# A minibinder on the strands and loops of a ricin B lectin domain

The surface covered by this binder was a patch of β-strands, rich in aromatic and aliphatic side chains, bordered by more polar loops and the target's own C-terminus. It belonged to a ricin B lectin domain-containing protein from Micromonosporaceae.

Target sequence: MLRRLLAVIVAGLAVTVPMGREEAAAATVTGPFEIVFAHSGKCLDVAGATPLNVQLTQYTCTGAYNTHWYLDWSADRSYFLIRNRATSQCVNVSGNRYLNGQPIIQWPCNAAYNNERFKSMPAPNGYLYIETWLAPNKVVHQQGNQTHTNNAPVTLWDKGANNRNTQVTFIQR

Starting minibinder, 65 residues: EAFEAIMTKTALDNTTEEEALKSLRIFIEAQKKHGGSDSEEEIKADFARLVKARGWDAEKMLAKL

The predicted pose of the binder on its target:
Amino acid sequence: MLRRLLAVIVAGLAVTVPMGREEAAAATVTGPFEIVFAHSGKCLDVAGATPLNVQLTQYTCTGAYNTHWYLDWSADRSYFLIRNRATSQCVNVSGNRYLNGQPIIQWPCNAAYNNERFKSMPAPNGYLYIETWLAPNKVVHQQGNQTHTNNAPVTLWDKGANNRNTQVTFIQR
Amino acid sequence: EAFEAIMTKTALDNTTEEEALKSLRIFIEAQKKHGGSDSEEEIKADFARLVKARGWDAEKMLAKL
Repeated sequence: MLRRLLAVIVAGLAVTVPMGREEAAAATVTGPFEIVFAHSGKCLDVAGATPLNVQLTQYTCTGAYNTHWYLDWSADRSYFLIRNRATSQCVNVSGNRYLNGQPIIQWPCNAAYNNERFKSMPAPNGYLYIETWLAPNKVVHQQGNQTHTNNAPVTLWDKGANNRNTQVTFIQR
Repeated sequence: EAFEAIMTKTALDNTTEEEALKSLRIFIEAQKKHGGSDSEEEIKADFARLVKARGWDAEKMLAKL
């Protein structure tokens, strides 16, 4: 149980942080999590833990580190970056374009990149949307609401109350 | 901490008691199904802290589980 008063992503200064860096409470980084698509029960995945800037997929939740993700929170907890445990790269909306079908890739983590900033938003039935920070109602989604196979691609799409492939849950690892 | 660890501040601020409780149920069940590391009791305690901060009655809400 982390100190809730500092769960605001280390918003204050630590007595030992002379450069204005925030207190290193666990609330600055959370996880690791499996991110599980609601329609398929499969995990957001970097195929083969490749270091290359590839499109993300869904894959059976094996417990391998390439299906584990940290959330790196902004100081005001208004957004997070989603960093892969195996590759240390972040979920990224390719090309900084917010169109349906846009590939969701991994890319070097940078909090200044708006297309790596996401927020969790309520979805029906207790699930969550992983919504882009900049473009409302666009979410991390597994392409094809009937697609339950491994290695199927992850793209950006409009959130959908009836589309479980736009909805996720998080599993603490 | 597990439930708070995934909730964006904006999301929690715009959630009704019923929505929050439903999210809690799904989160608990998902941890059980997939072998998540946090216990149900830890998850409930974290939820209670979050909703008390909003002025909600955590004991009454948790009794509806």

All structures and binding outcomes here were computed from modelled interfaces, not measured. Each mutant carried one edit to the binder and was compared with the incumbent, the best design up to that point. The first incumbent was the starting design, which the model could not place on the target with confidence.

## The binder's N-terminal loop

For T8I, the model expected binding to fall. The edit replaced a small hydroxyl-bearing side chain in the binder's N-terminal loop with a larger, purely hydrophobic one. Neither version had a reliable pose, so no contact could explain the difference, and Thr8 stayed.

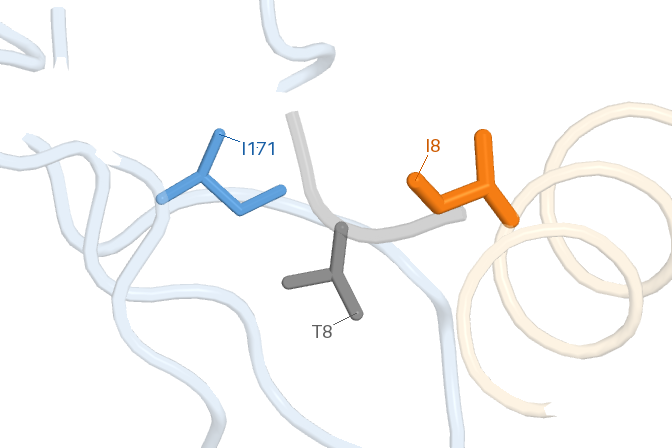
T8I is shown with the old binder laid onto the new pose, the old side chain in gray, the new one in orange and target Ile171 in blue. Dashes in these pictures mark polar contacts in a single prediction; only those that persist from model to model count as bonds in the text.

A11G was predicted to be roughly binding-neutral. Removing the methyl group further along the same loop left the binder's placement as uncertain as before, and Ala11 was retained.

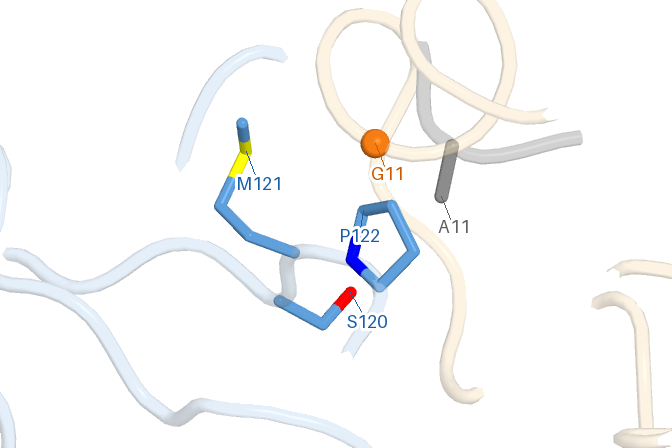
A11G is shown beside target Ser120, Met121 and Pro122.

## Around the target's C-terminal strand

With F27Q in the binder, affinity for the target was expected to drop. An aromatic ring on the first helix became a flexible polar amide. The ring may have supported the fold or the interface, but with neither design convincingly docked, the cause remained open. The edit was dropped.

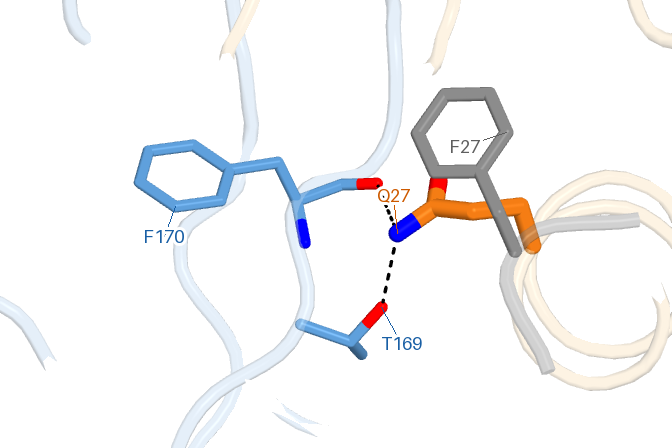
F27Q is shown near target Thr169 and Phe170.

Per the model, D38V enhanced recognition of the target. The binder now took a well-defined pose, in which Val38, in the loop after the first helix, rested against target Gln172. A compact, uncharged side chain was plausibly easier to settle there than a carboxylate, which is costly to strip of water. This mutant became the incumbent.

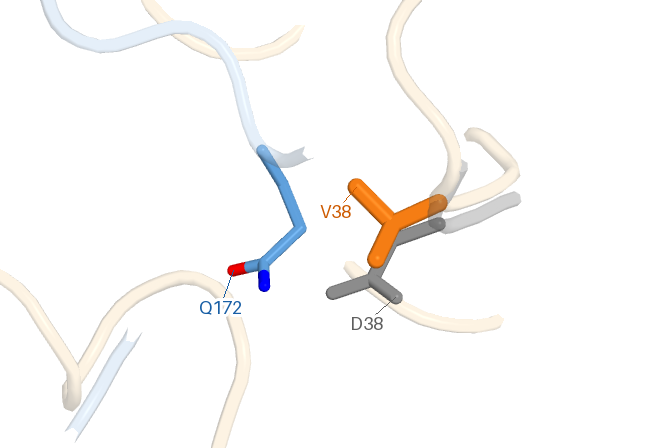
D38V is shown with target Gln172.

For F27Y, the model expected binding to rise sharply. Binder Phe27 had lain against target Phe170, and Tyr27 did the same. The new contacts appeared elsewhere: binder Glu1 formed a salt bridge with target Arg77, and binder Glu4 leaned on that arginine. Taken with the glutamine result, this suggested that an aromatic ring suited the position, although the local contacts did not explain why a hydroxyl helped so much. F27Y was carried forward, making the incumbent D38V+F27Y.

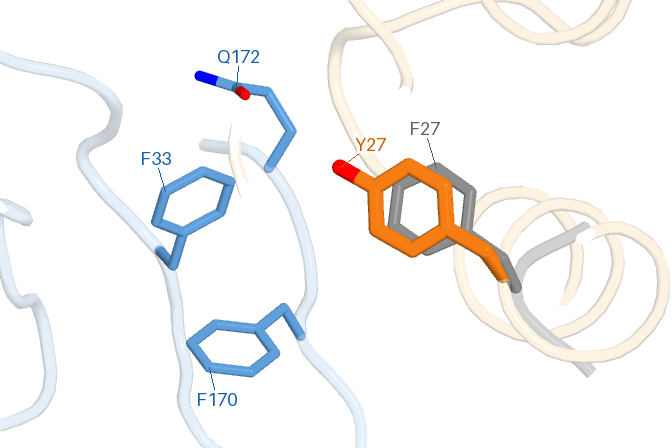
F27Y is shown among target Phe33, Phe170 and Gln172.

## The hydrophobic patch and the target's Arg77 loop

I6F came out about neutral for predicted binding. In the binder's N-terminal loop, Ile6 had nestled against target Phe33, Leu128 and Phe170, with a backbone hydrogen bond to Ser120. Phe6 kept Leu128 and Phe170 and added Thr169, but gave up Phe33 and the hydrogen bond.

Its neighbours adjusted too. Binder Ala5 exchanged a backbone hydrogen bond to target Thr30 for contact with Phe33, and binder Glu4 traded its packing and backbone hydrogen bond with target Arg77 for a salt bridge. Gains and losses apparently cancelled, and Ile6 stayed.

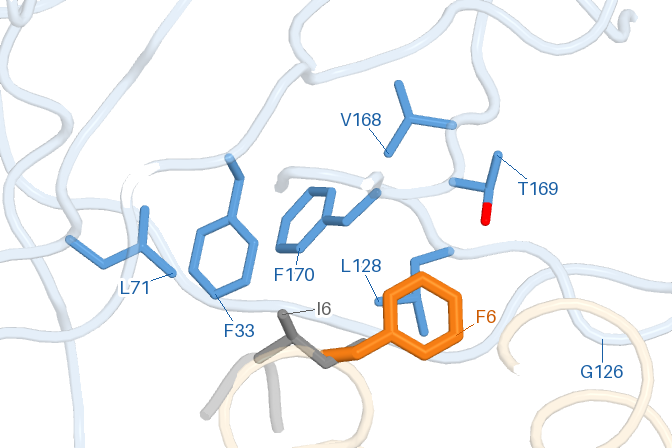
I6F is shown with target Phe33, Leu71, Leu128, Thr169 and Phe170.

When the binder carried M7N, its computed affinity fell steeply. Binder Met7 had touched target Leu128, whereas the asparagine mutant could no longer be placed reliably. A short polar amide was probably a poor substitute for a long nonpolar chain beside a leucine. Met7 was kept.

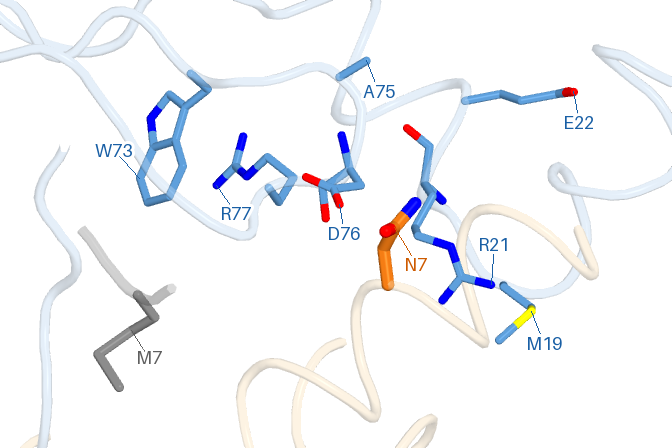
M7N is shown laid onto the earlier design's pose, near target Trp73, Ala75, Asp76 and Arg77.

Per the model, E1Y impaired recognition of the target. Binder Glu1 had rested on target Thr30 and paired with Arg77, but Tyr1 found no lasting partner. Binder Glu4 also stopped packing against Arg77, while binder Thr10 gained contact with target Met121. Losing the charge pair seemed the likeliest cost, and the incumbent stood.

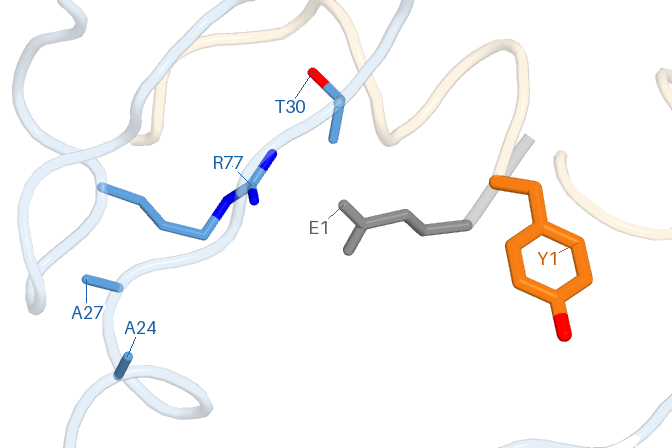
E1Y is shown with target Ala24, Ala27, Thr30 and Arg77.

For E1N, the model expected binding to fall a long way. Asn1 left target Thr30 and Arg77 and lay against Gln172 instead. Binder Ser37 lost its packing on that glutamine and binder Glu4 its packing on Arg77, although binder Ile26 picked up target Asn125. Polarity without a negative charge appeared insufficient to hold the N-terminus by the arginine, and Glu1 remained.

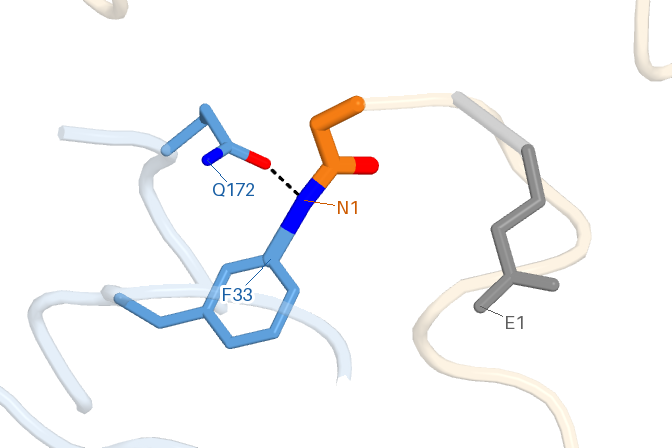
E1N is shown with the old binder laid onto the new pose, near target Phe33 and Gln172.

K9R was a predicted gain for binding. In the binder's loop, Lys9 had lain along target Arg77, with a hydrogen bond joining their backbones. Arg9 preserved both interactions and added a hydrogen bond to the backbone of target Asp76, plausibly because a guanidinium group reaches further and offers more donors than an amine.

Elsewhere, binder Ser23 gained packing and a hydrogen bond with target Gly126. Binder Asn14 took over from Ala11 against target Met121, and binder Met7 left target Leu128. The benefit may therefore have been spread across the interface. The incumbent became D38V+F27Y+K9R.

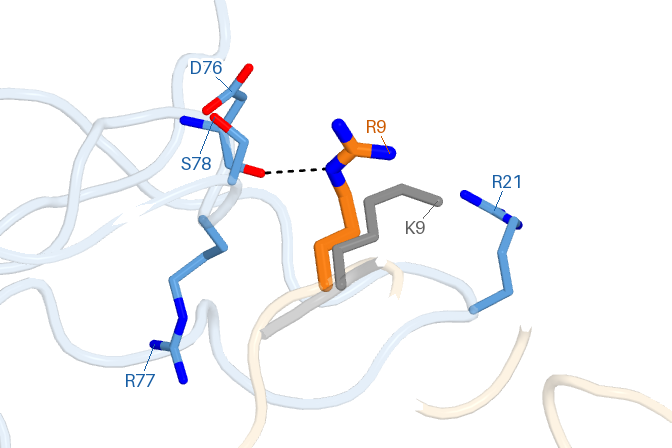
K9R is shown with target Arg21, Asp76, Arg77 and Ser78.

With A11V in the binder, affinity was expected to drop sharply. Ala11 had only grazed target Ser120 and Pro122. Val11 pressed against both, along with Met121 and Leu128, and binder Asn14 also reached Pro122. However, binder Glu1 lost its salt bridge, and binder Glu4 and Ala5 lost their backbone hydrogen bonds to target Arg77 and Thr30, respectively.

Since glycine had been tolerated, albeit in the starting design, the likely trouble was branched bulk levering the loop out of position despite the extra local contact. Ala11 stayed.

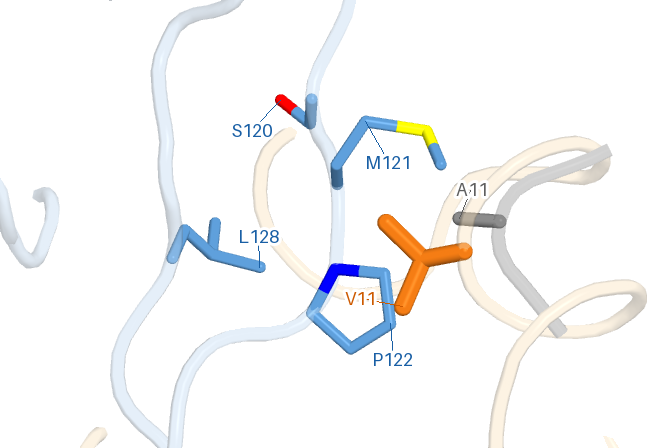
A11V is shown with target Ser120, Met121, Pro122 and Leu128.

## The binder's first helix and the loops on either side

Per the model, E19Q improved recognition of the target. On the binder's first helix, Glu19 had merely brushed the target segment from Ala123 to Gly126. Gln19 settled against Pro124, while binder Asn14 lost contact with target Met121. A neutral amide of nearly the same size probably lay more comfortably on the proline ring than a charged group did. The edit was kept, giving D38V+F27Y+K9R+E19Q.

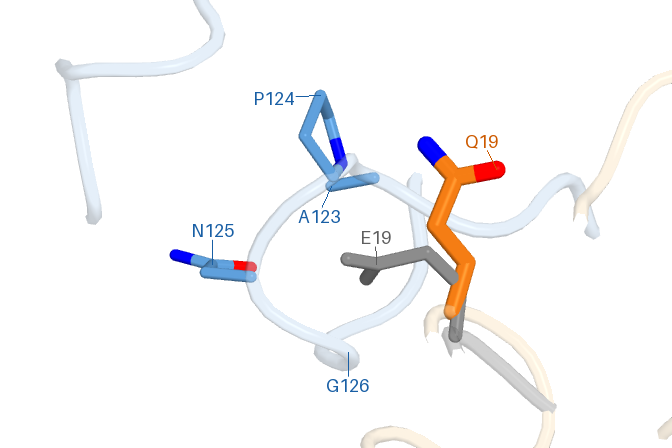
E19Q is shown beside target Ala123, Pro124, Asn125 and Gly126.

For E1M, the model expected a large fall in binding. Met1 made no persistent contact, so the salt bridge to target Arg77 disappeared, and binder Arg9 stopped packing against that residue too. New contacts from binder Thr8 to target Phe80 and from binder Thr10 to target Met121 did not compensate. Aromatic, polar and aliphatic replacements had now all ranked below glutamate, which pointed to its charge as the useful feature. Glu1 was retained.

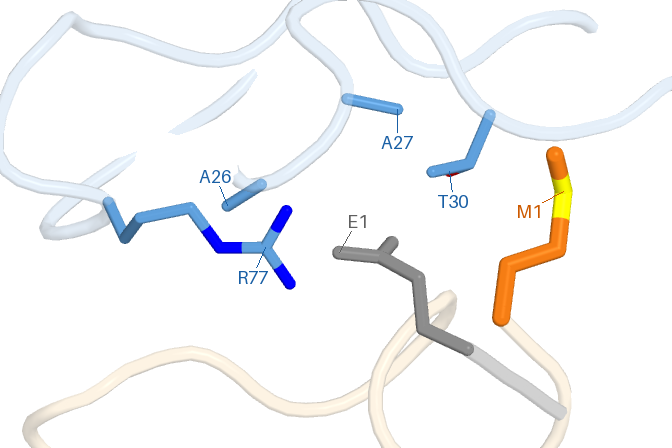
E1M is shown with target Ala26, Ala27, Thr30 and Arg77.

V38R was a heavy loss for predicted binding. Arg38 still lay against target Gln172, as valine had, but the binder's N-terminal loop changed its contacts. Glu1 lost its salt bridge to target Arg77, Arg9 lost its packing there, and Thr8 lost a hydrogen bond to target Ser120 while gaining contact with Phe80. Valine had now outranked residues of either charge, suggesting a preference for a small nonpolar group, though the local contacts did not explain the distant changes. Val38 stayed.

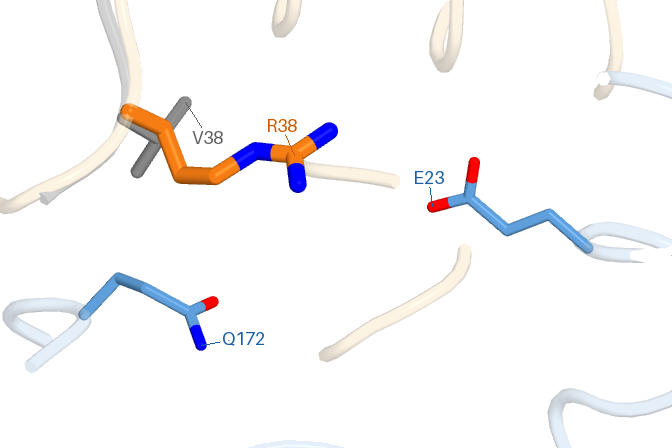
V38R is shown with target Glu23 and Gln172.

When the binder carried I6S, its modelled affinity fell steeply. Ile6 had covered target Phe33, Leu128 and Phe170, and with serine in its place the model found no dependable pose. Because phenylalanine had been tolerated, the position seemed to need hydrophobic bulk more than one exact shape. The edit was discarded.

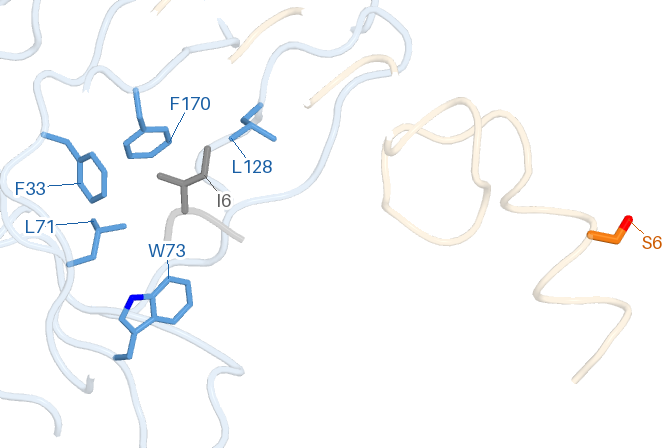
I6S is shown laid onto the earlier design's pose, among target Phe33, Leu71, Trp73, Leu128 and Phe170.

Per the model, S23N severely impaired recognition of the target. Ser23, on the binder's first helix, had sat against target Gly126 and hydrogen-bonded to its backbone, whereas the asparagine mutant had no clear placement. Asparagine can also form hydrogen bonds, so its greater size was the likelier problem where the helix ran so close to the target's main chain. Ser23 was kept.

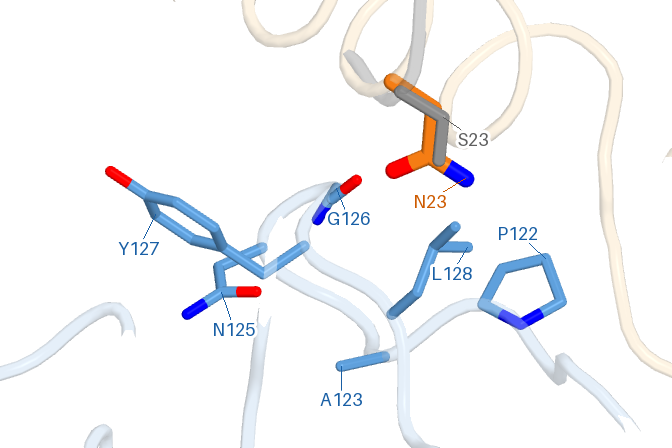
S23N is shown laid onto the earlier design's pose, near target Pro122, Asn125, Gly126, Tyr127 and Leu128.

## The whole interface

The best design overall was D38V+F27Y+K9R+E19Q. It had a confidently modelled interface and was predicted to bind far better than the start.

Final sequence: EAFEAIMTRTALDNTTEEQALKSLRIYIEAQKKHGGSVSEEEIKADFARLVKARGWDAEKMLAKL

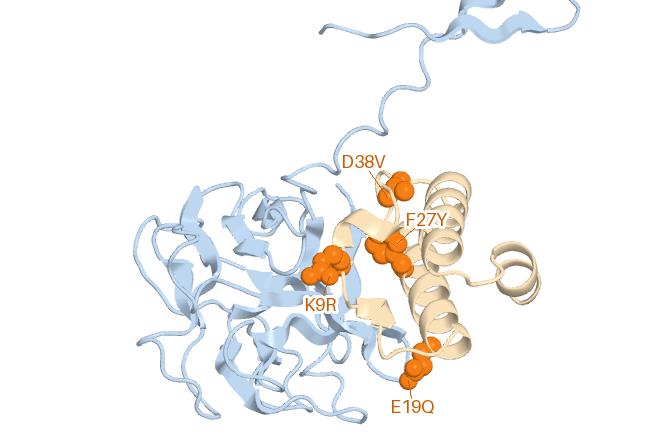
The final complex is shown with the target in pale blue, the binder in pale orange and the side chains that differ from the start as orange spheres.

The predictions favored a binder that covered the target's hydrophobic strands and secured the edges with polar interactions. On the strands, they called for a large hydrophobic residue at binder position 6, where isoleucine met target Phe33, Leu128 and Phe170, and an aromatic one at position 27, preferably tyrosine, against Phe170. At target Asp76 and Arg77, they preferred a negative charge at binder position 1 and arginine at position 9. Binder Thr8 added hydrogen bonds to target Ser120, and the backbones of binder Glu4 and Ala5 helped fasten the loop.

Along the target stretch from Pro122 to Gly126, the model favored small residues at binder positions 11 and 23, alanine and serine, and neutral glutamine at position 19. At the target's C-terminus, binder Gln31, His34, Gly35 and Ser37 made hydrogen bonds involving backbone atoms, though none of these positions was varied. Beside them, compact, uncharged Val38 suited target Gln172.

The changes to avoid, by these predictions, were removing the charge at binder position 1, placing small polar residues at 6 or 7, losing the ring at 27, adding bulk at 8, 11 or 23, and putting a charge at 38. Extra local packing was not favored when it came at the expense of the polar contacts holding the binder's N-terminal loop.